The target was the molybdopterin synthase sulfur carrier subunit from Acidimicrobiales: MNTETRITVWLPSVLRAHTGGESRALLSGSNVSQILIELVHRYPALRTHLLDDQGMLYPFITIFRNETNIRDLRFLDTELDDGDEVRILPAVAGG

The starting design was a helical minibinder of 89 residues: SEEEERYEELKERAREFMKEYPEQVDAVEFFMYRVGKAYEALKNGDEKLFRKKVSDIRRIASDPELKEKYGEEFEKILKIILKYIEEVE

Folding the sequences together gives this model.
């Protein structure tokens, strides 16, 4: 645990009802995919808001590693370093 | 100080915007978090960190997926944020 990465995951405001109001979580994971798995393990109610029934990230979810959209990196395979931030941003309706 | 007044004014405008457009809160807070880091670096005289945080803000602001998904109303507050950055840079 302590030899792994420590990642701050910023949770979208619309999902905070499912996390007891928490705006962020400190999780361990070596890439974005692992972080999403850990997030859903911590907060099982988030699964249907983030992942379809095939386990794939909904296309209206935008994720940044620090200041870079993961679509400009390796998407869910994007590697994470200790102290990185992962920010989850759902699309605004109509946009 | 003038720097403090500019920062406080930006925070108030961001708060007012988020009240009017609550669906935009996550994107605005994403930027304002980094603006806060830049302000602290400026206040502490840490020029290297300040320039890094300014660059970070501009990188996020240039992301086309973010602009598309948050729409025209978000662009209004983003212009205000970027103007603040230009003024303190």

The site centered on the target's strand residues F64 and L89, bordered by charged E67, E85 and R87 and by loops carrying P12 and V92. The binder met it with helices 2, 3 and 4. All structures and binding outcomes here were computed, and none was measured. Each step mutated the reference, meaning the best design up to that point.

The first step, F30->Y in helix 2, was predicted to impair binding severely. F30 had rested against the target's F64, R87 and L89, and the variant could not be placed reliably. The added hydroxyl may have been costly to bury in this largely nonpolar patch.

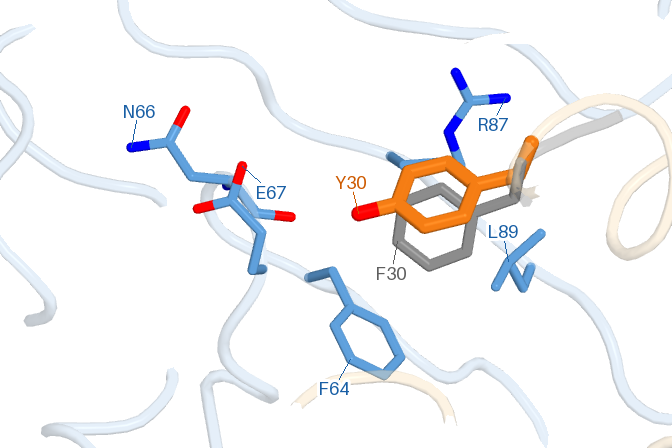
F30->Y overlaid on the reference pose, with the old side chain gray, the new one orange, and target residues including F64, R87 and L89 blue. Throughout, dashed lines are the polar contacts of just the one model drawn; the text follows the consensus of the predictions, so the two can differ.

With L66->V in helix 4, computed binding went down. Leucine had only grazed the target's F64 and L89, whereas valine packed against F64, so the contacts did not explain the loss. Valine's weaker preference for helices may have contributed.

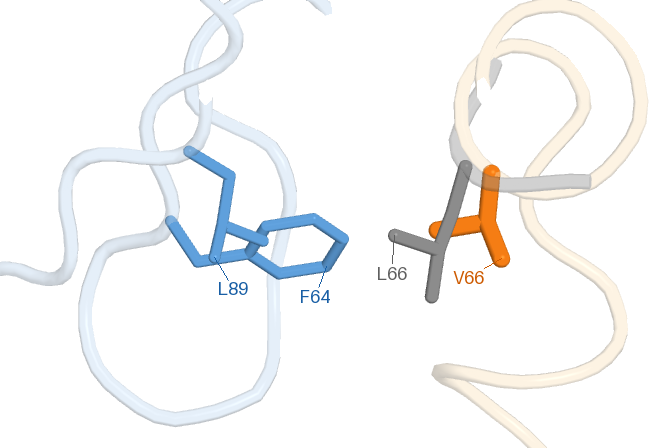
L66->V beside target F64 and L89.

D26->T in helix 2 was computed to be strongly unfavorable. The aspartate had lain against target P12 and S13, hydrogen-bonded to the side chain and backbone of S13, and formed a salt bridge with target R16. The variant had no dependable pose, perhaps because neutral, branched threonine could not sustain this network.

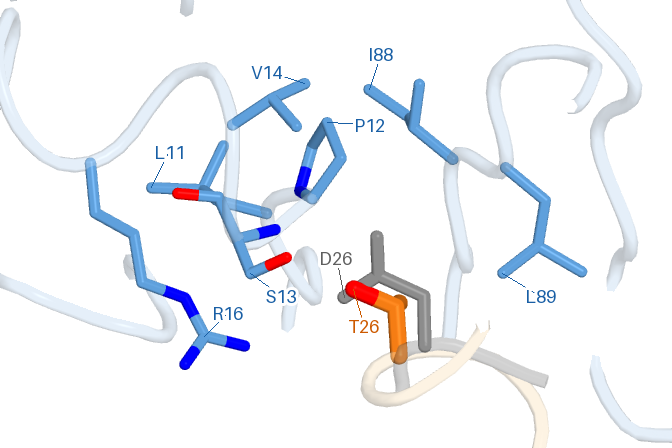
D26->T overlaid on the reference pose near target P12, S13 and R16.

E23->W, also in helix 2, was expected to hurt badly. Glutamate had packed against target V92, and with tryptophan the binder's placement became uncertain. A larger nonpolar surface was apparently no substitute.

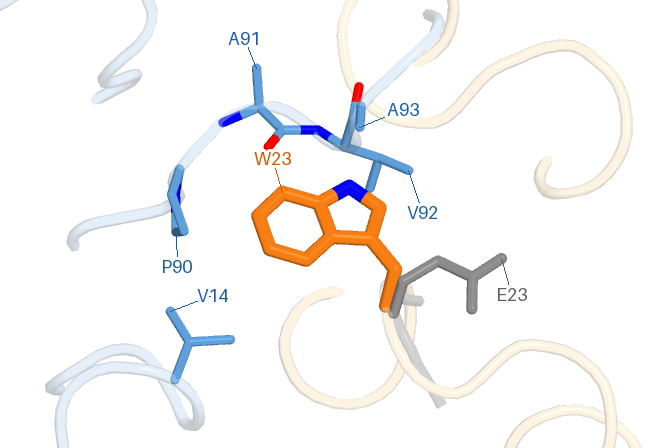
E23->W overlaid on the reference pose near target P90, A91 and V92.

The combination of R34->K, D63->E and K69->T was predicted to be very damaging. R34 had formed salt bridges with target E67 and E85, D63 had hydrogen-bonded to target N69, and K69 to target P59, T62 and V92. Even mutations that preserve charge alter a side chain's reach, but no trustworthy complex emerged, and none of the three could be singled out.

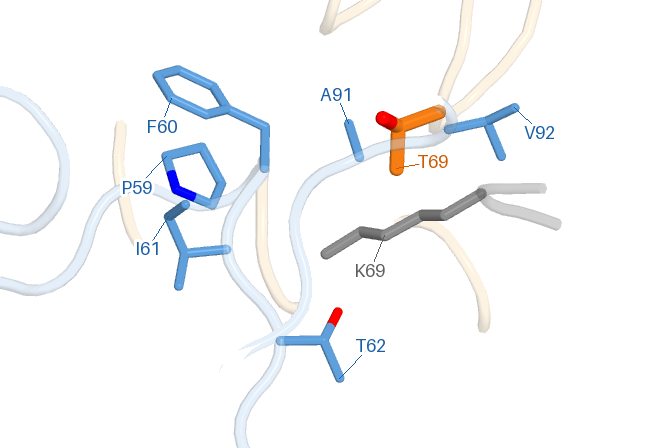
K69->T with target P59, F60, T62, A91 and V92.

Computed binding fell sharply with E23->V. A small hydrophobic residue might seem a natural partner for target V92, yet the variant lacked a convincing pose. Since tryptophan had fared similarly, glutamate's charge or flexibility may have mattered more than its packing contact suggested.

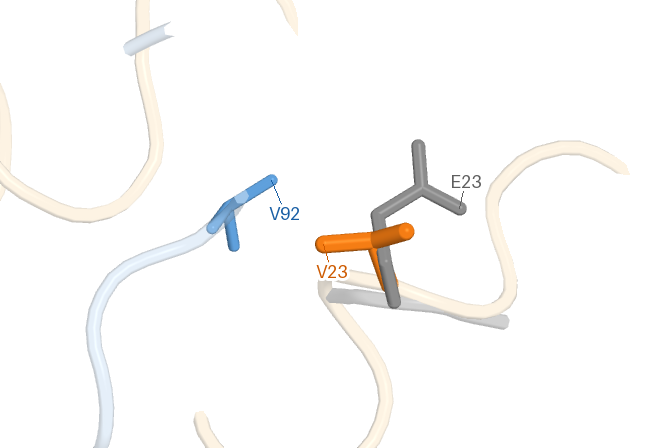
E23->V overlaid on the reference pose beside target V92.

D26->Y was predicted to impair binding greatly. No reliable arrangement replaced the aspartate's contacts with target P12, S13 and R16. Together with the threonine result, this suggested a preference for a compact carboxylate, which readily accepts hydrogen bonds at the start of a helix.

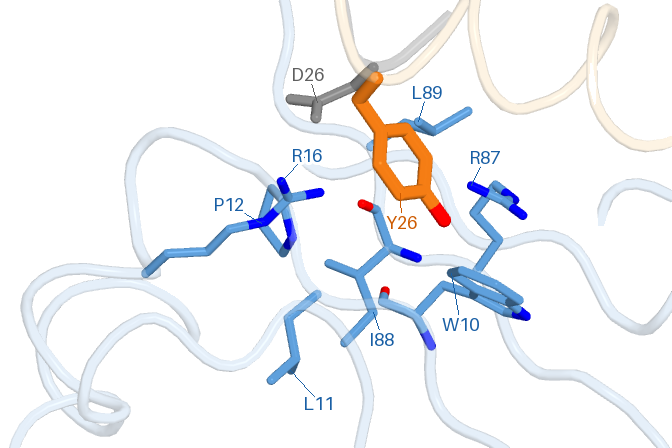
D26->Y overlaid on the reference pose near target W10, P12 and R16.

K69->H in helix 4 was predicted to improve binding, and the variant replaced the starting design as the reference. Histidine kept the packing against target F60 and A91 and the hydrogen bonds to target T62 and the V92 backbone. The bond to target P59 disappeared, as did one between binder E65 and target T62, while binder Y33 gained packing against target E85. Lysine had sat near the target's positive R71, so a mostly neutral histidine plausibly relieved repulsion.

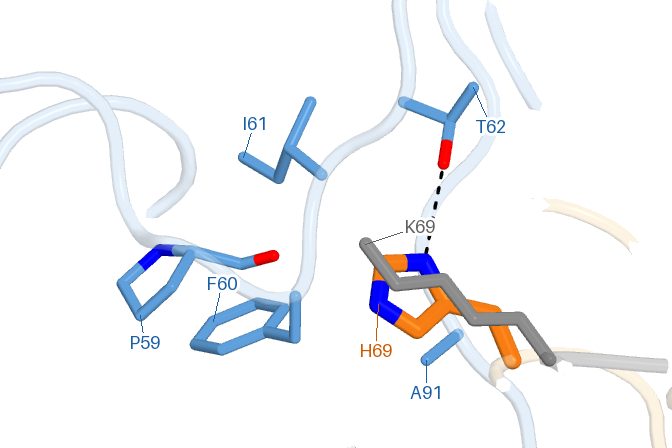
K69->H with target P59, F60, T62 and A91.

Together, R34->Y, D56->S and R59->K were computed to be favorable, and all three were carried forward. Tyrosine gave up arginine's salt bridges and only brushed target N66 and E67. In helix 3, serine still packed against target E67 without placing a negative charge beside it, and lysine packed against and hydrogen-bonded to target T68, which arginine had scarcely reached. Either could have offset the lost bridges, but their effects were not separated.

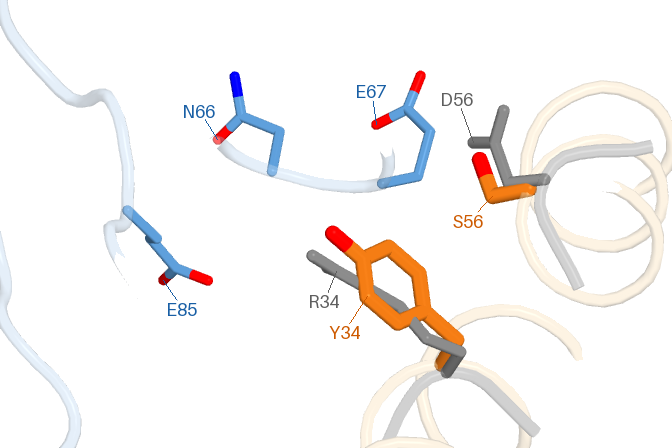
R34->Y and D56->S near target N66, E67 and E85.

The next step combined E23->G, Y34->L and D63->V, and computed binding dropped steeply. E23 had contacted target V92, Y34 had made only glancing contacts, and D63 had lain against target F64 and hydrogen-bonded to N69. The variant could not be positioned with confidence. Glycine may have loosened helix 2, and valine has no polar side chain to offer, though the cause remained unresolved.

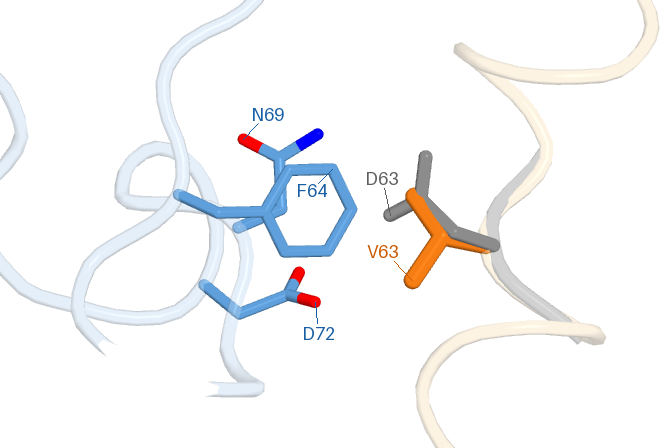
D63->V overlaid on the reference pose near target F64, N69 and D72.

E2->L in helix 1 was predicted to be tolerated, with no clear gain, so the reference stood. Neither side chain made lasting contact with the target.

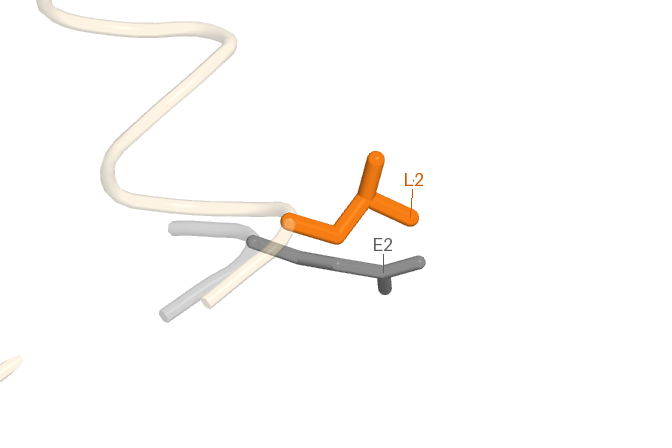
E2->L, with no target residue close enough to draw.

E23->I, Y34->K and K59->H were jointly expected to hurt a great deal. The reference had E23 against target V92 and K59 bonded to target T68, whereas the variant had no credible pose. Every replacement of E23 had now accompanied a large predicted loss, although the other mutations could have contributed here.

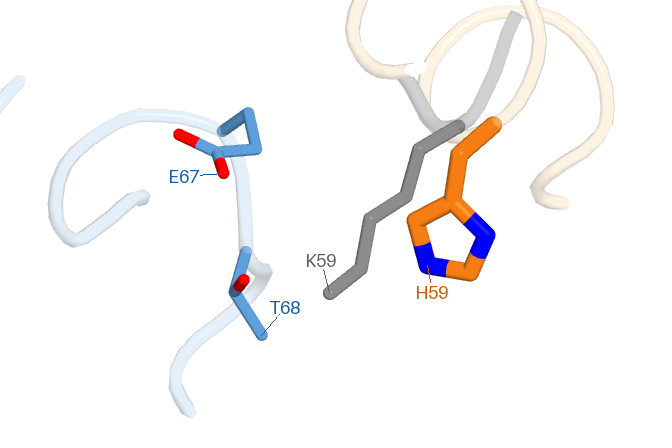
K59->H overlaid on the reference pose near target E67 and T68.

With E2->L, R15->K and I80->V, computed binding stayed about level, and the set was not kept. These positions in helices 1 and 5 had no consistent target contact before or after.

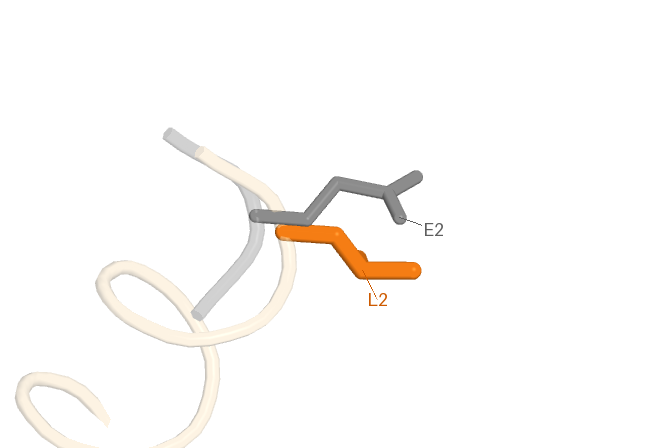
E2->L, one of this step's mutations, with no target residue in drawing range.

A27->N, Y33->E and E65->D were computed to be unfavorable as a group. N27 only skimmed target L89 and V92, and D65 kept the salt bridge to target R71. Position 33 lost its packing against target W10 and its hydrogen bond to target E85, and now set a negative charge beside that glutamate. Binder H69 also lost its hold on target F60, T62 and V92. These losses seemingly outweighed gains such as a salt bridge from binder K37 to target E85.

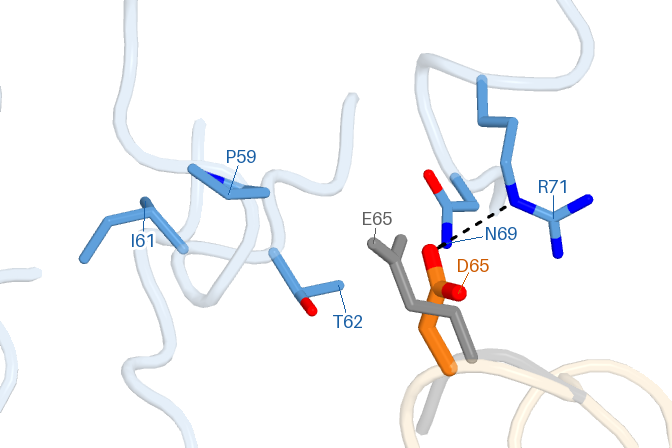
E65->D with target T62, N69 and R71.

F31->V in helix 2 was predicted to be advantageous and joined the reference. Neither residue steadily touched the target, so the effect was probably indirect, perhaps through the helices settling differently around a smaller side chain. Binder Y33 gained packing against target R87, and binder L66 engaged target F64 as binder I60 released it.

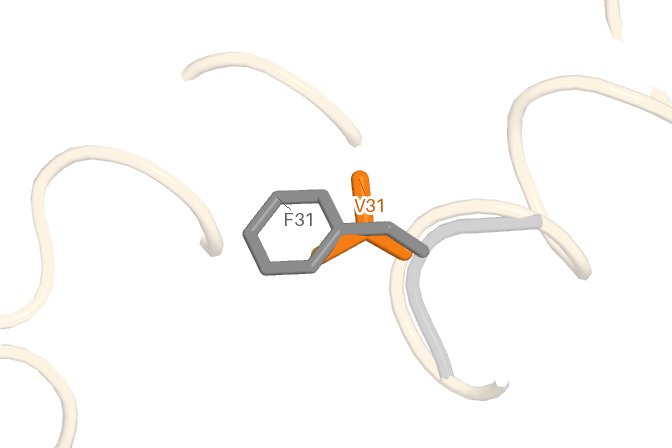
F31->V, with no target residue near enough to show.

A27->S left computed binding essentially unchanged and was not adopted. Serine, like alanine, barely reached target L89. Binder Y70 gained packing against that leucine, without evident benefit.

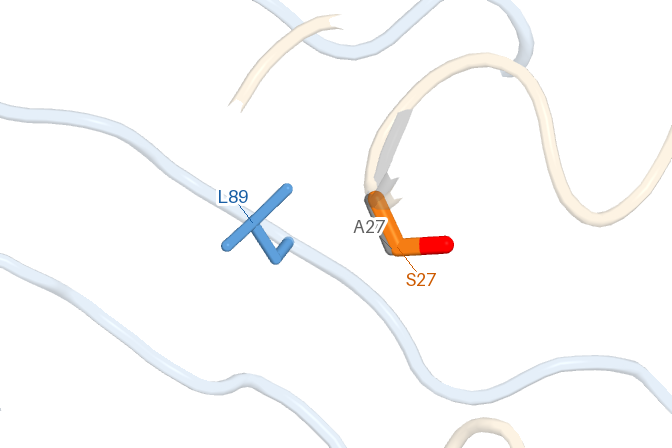
A27->S beside target L89.

Y33->K was predicted to be tolerated, about matching the reference without replacing it. Tyrosine had lain across target W10, E85 and R87 and hydrogen-bonded to E85. Lysine instead formed a salt bridge with E85, which may have balanced the lost packing and the like charge of R87 nearby.

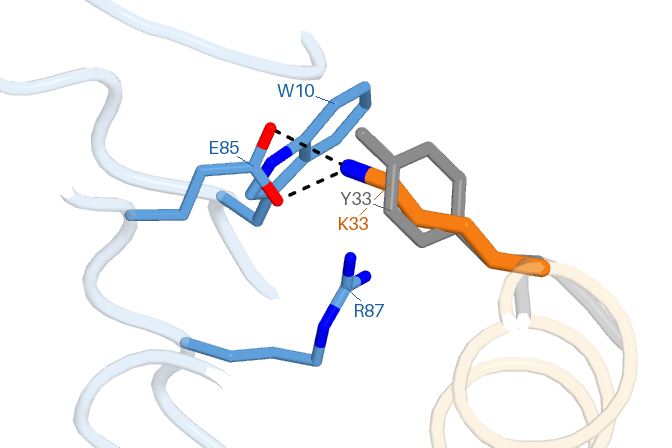
Y33->K with target W10, E85 and R87.

I60->D in helix 3 was computed to be highly unfavorable. Isoleucine had packed against target E67, and the variant yielded no reliable complex. Aspartate probably both removed nonpolar packing and repelled that glutamate.

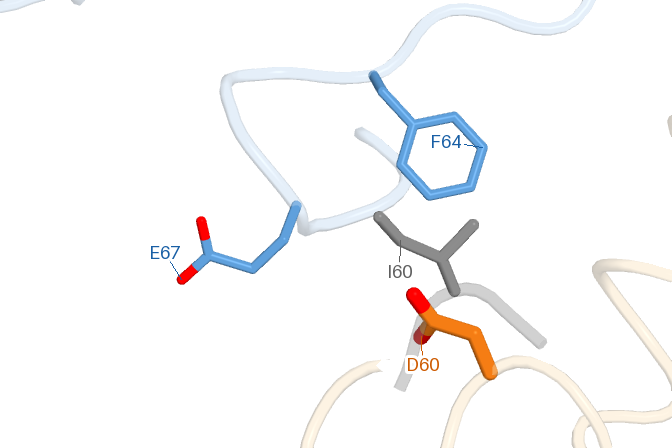
I60->D overlaid on the reference pose near target F64 and E67.

The best design overall carried F31->V, R34->Y, D56->S, R59->K and K69->H. Its interface was modelled with confidence, and its predicted binding was far better than that of the starting design.

Its sequence was: SEEEERYEELKERAREFMKEYPEQVDAVEFVMYYVGKAYEALKNGDEKLFRKKVSSIRKIASDPELKEHYGEEFEKILKIILKYIEEVE

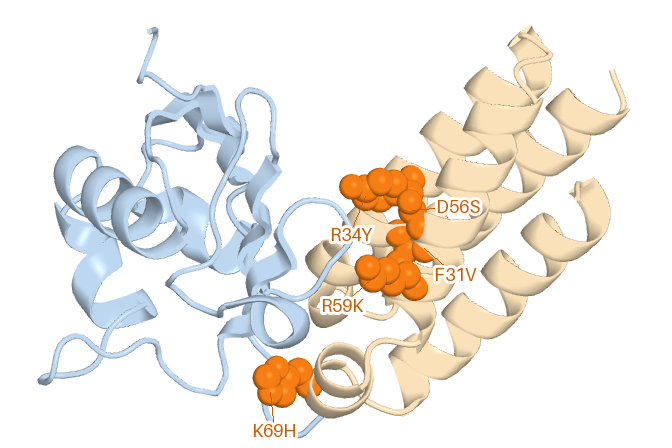
The final complex, with the target pale blue, the binder pale orange, and side chains that differ from the start as orange spheres.

The predictions favored a binder with phenylalanine at 30 against target F64, R87 and L89, aspartate at 26 bonding to target S13, and glutamate at 23 beside target V92. Leucine was preferred to valine at 66, while valine was preferred to phenylalanine at 31, away from direct contact. Around this center, binder D63 and E65 bonded to target N69, and histidine at 69 suited the surface at target F60, T62 and A91. Position 33 accepted tyrosine or lysine, both able to pair with target E85. Binder Y34, S56 and K59 were favored as a set along target E67 and T68, with Y34 bonding to the E67 backbone in the final model. The predictions argued against adding a hydroxyl at 30, replacing the acids at 23 and 26, or, by inference, placing negative charge beside the target's E67 and E85.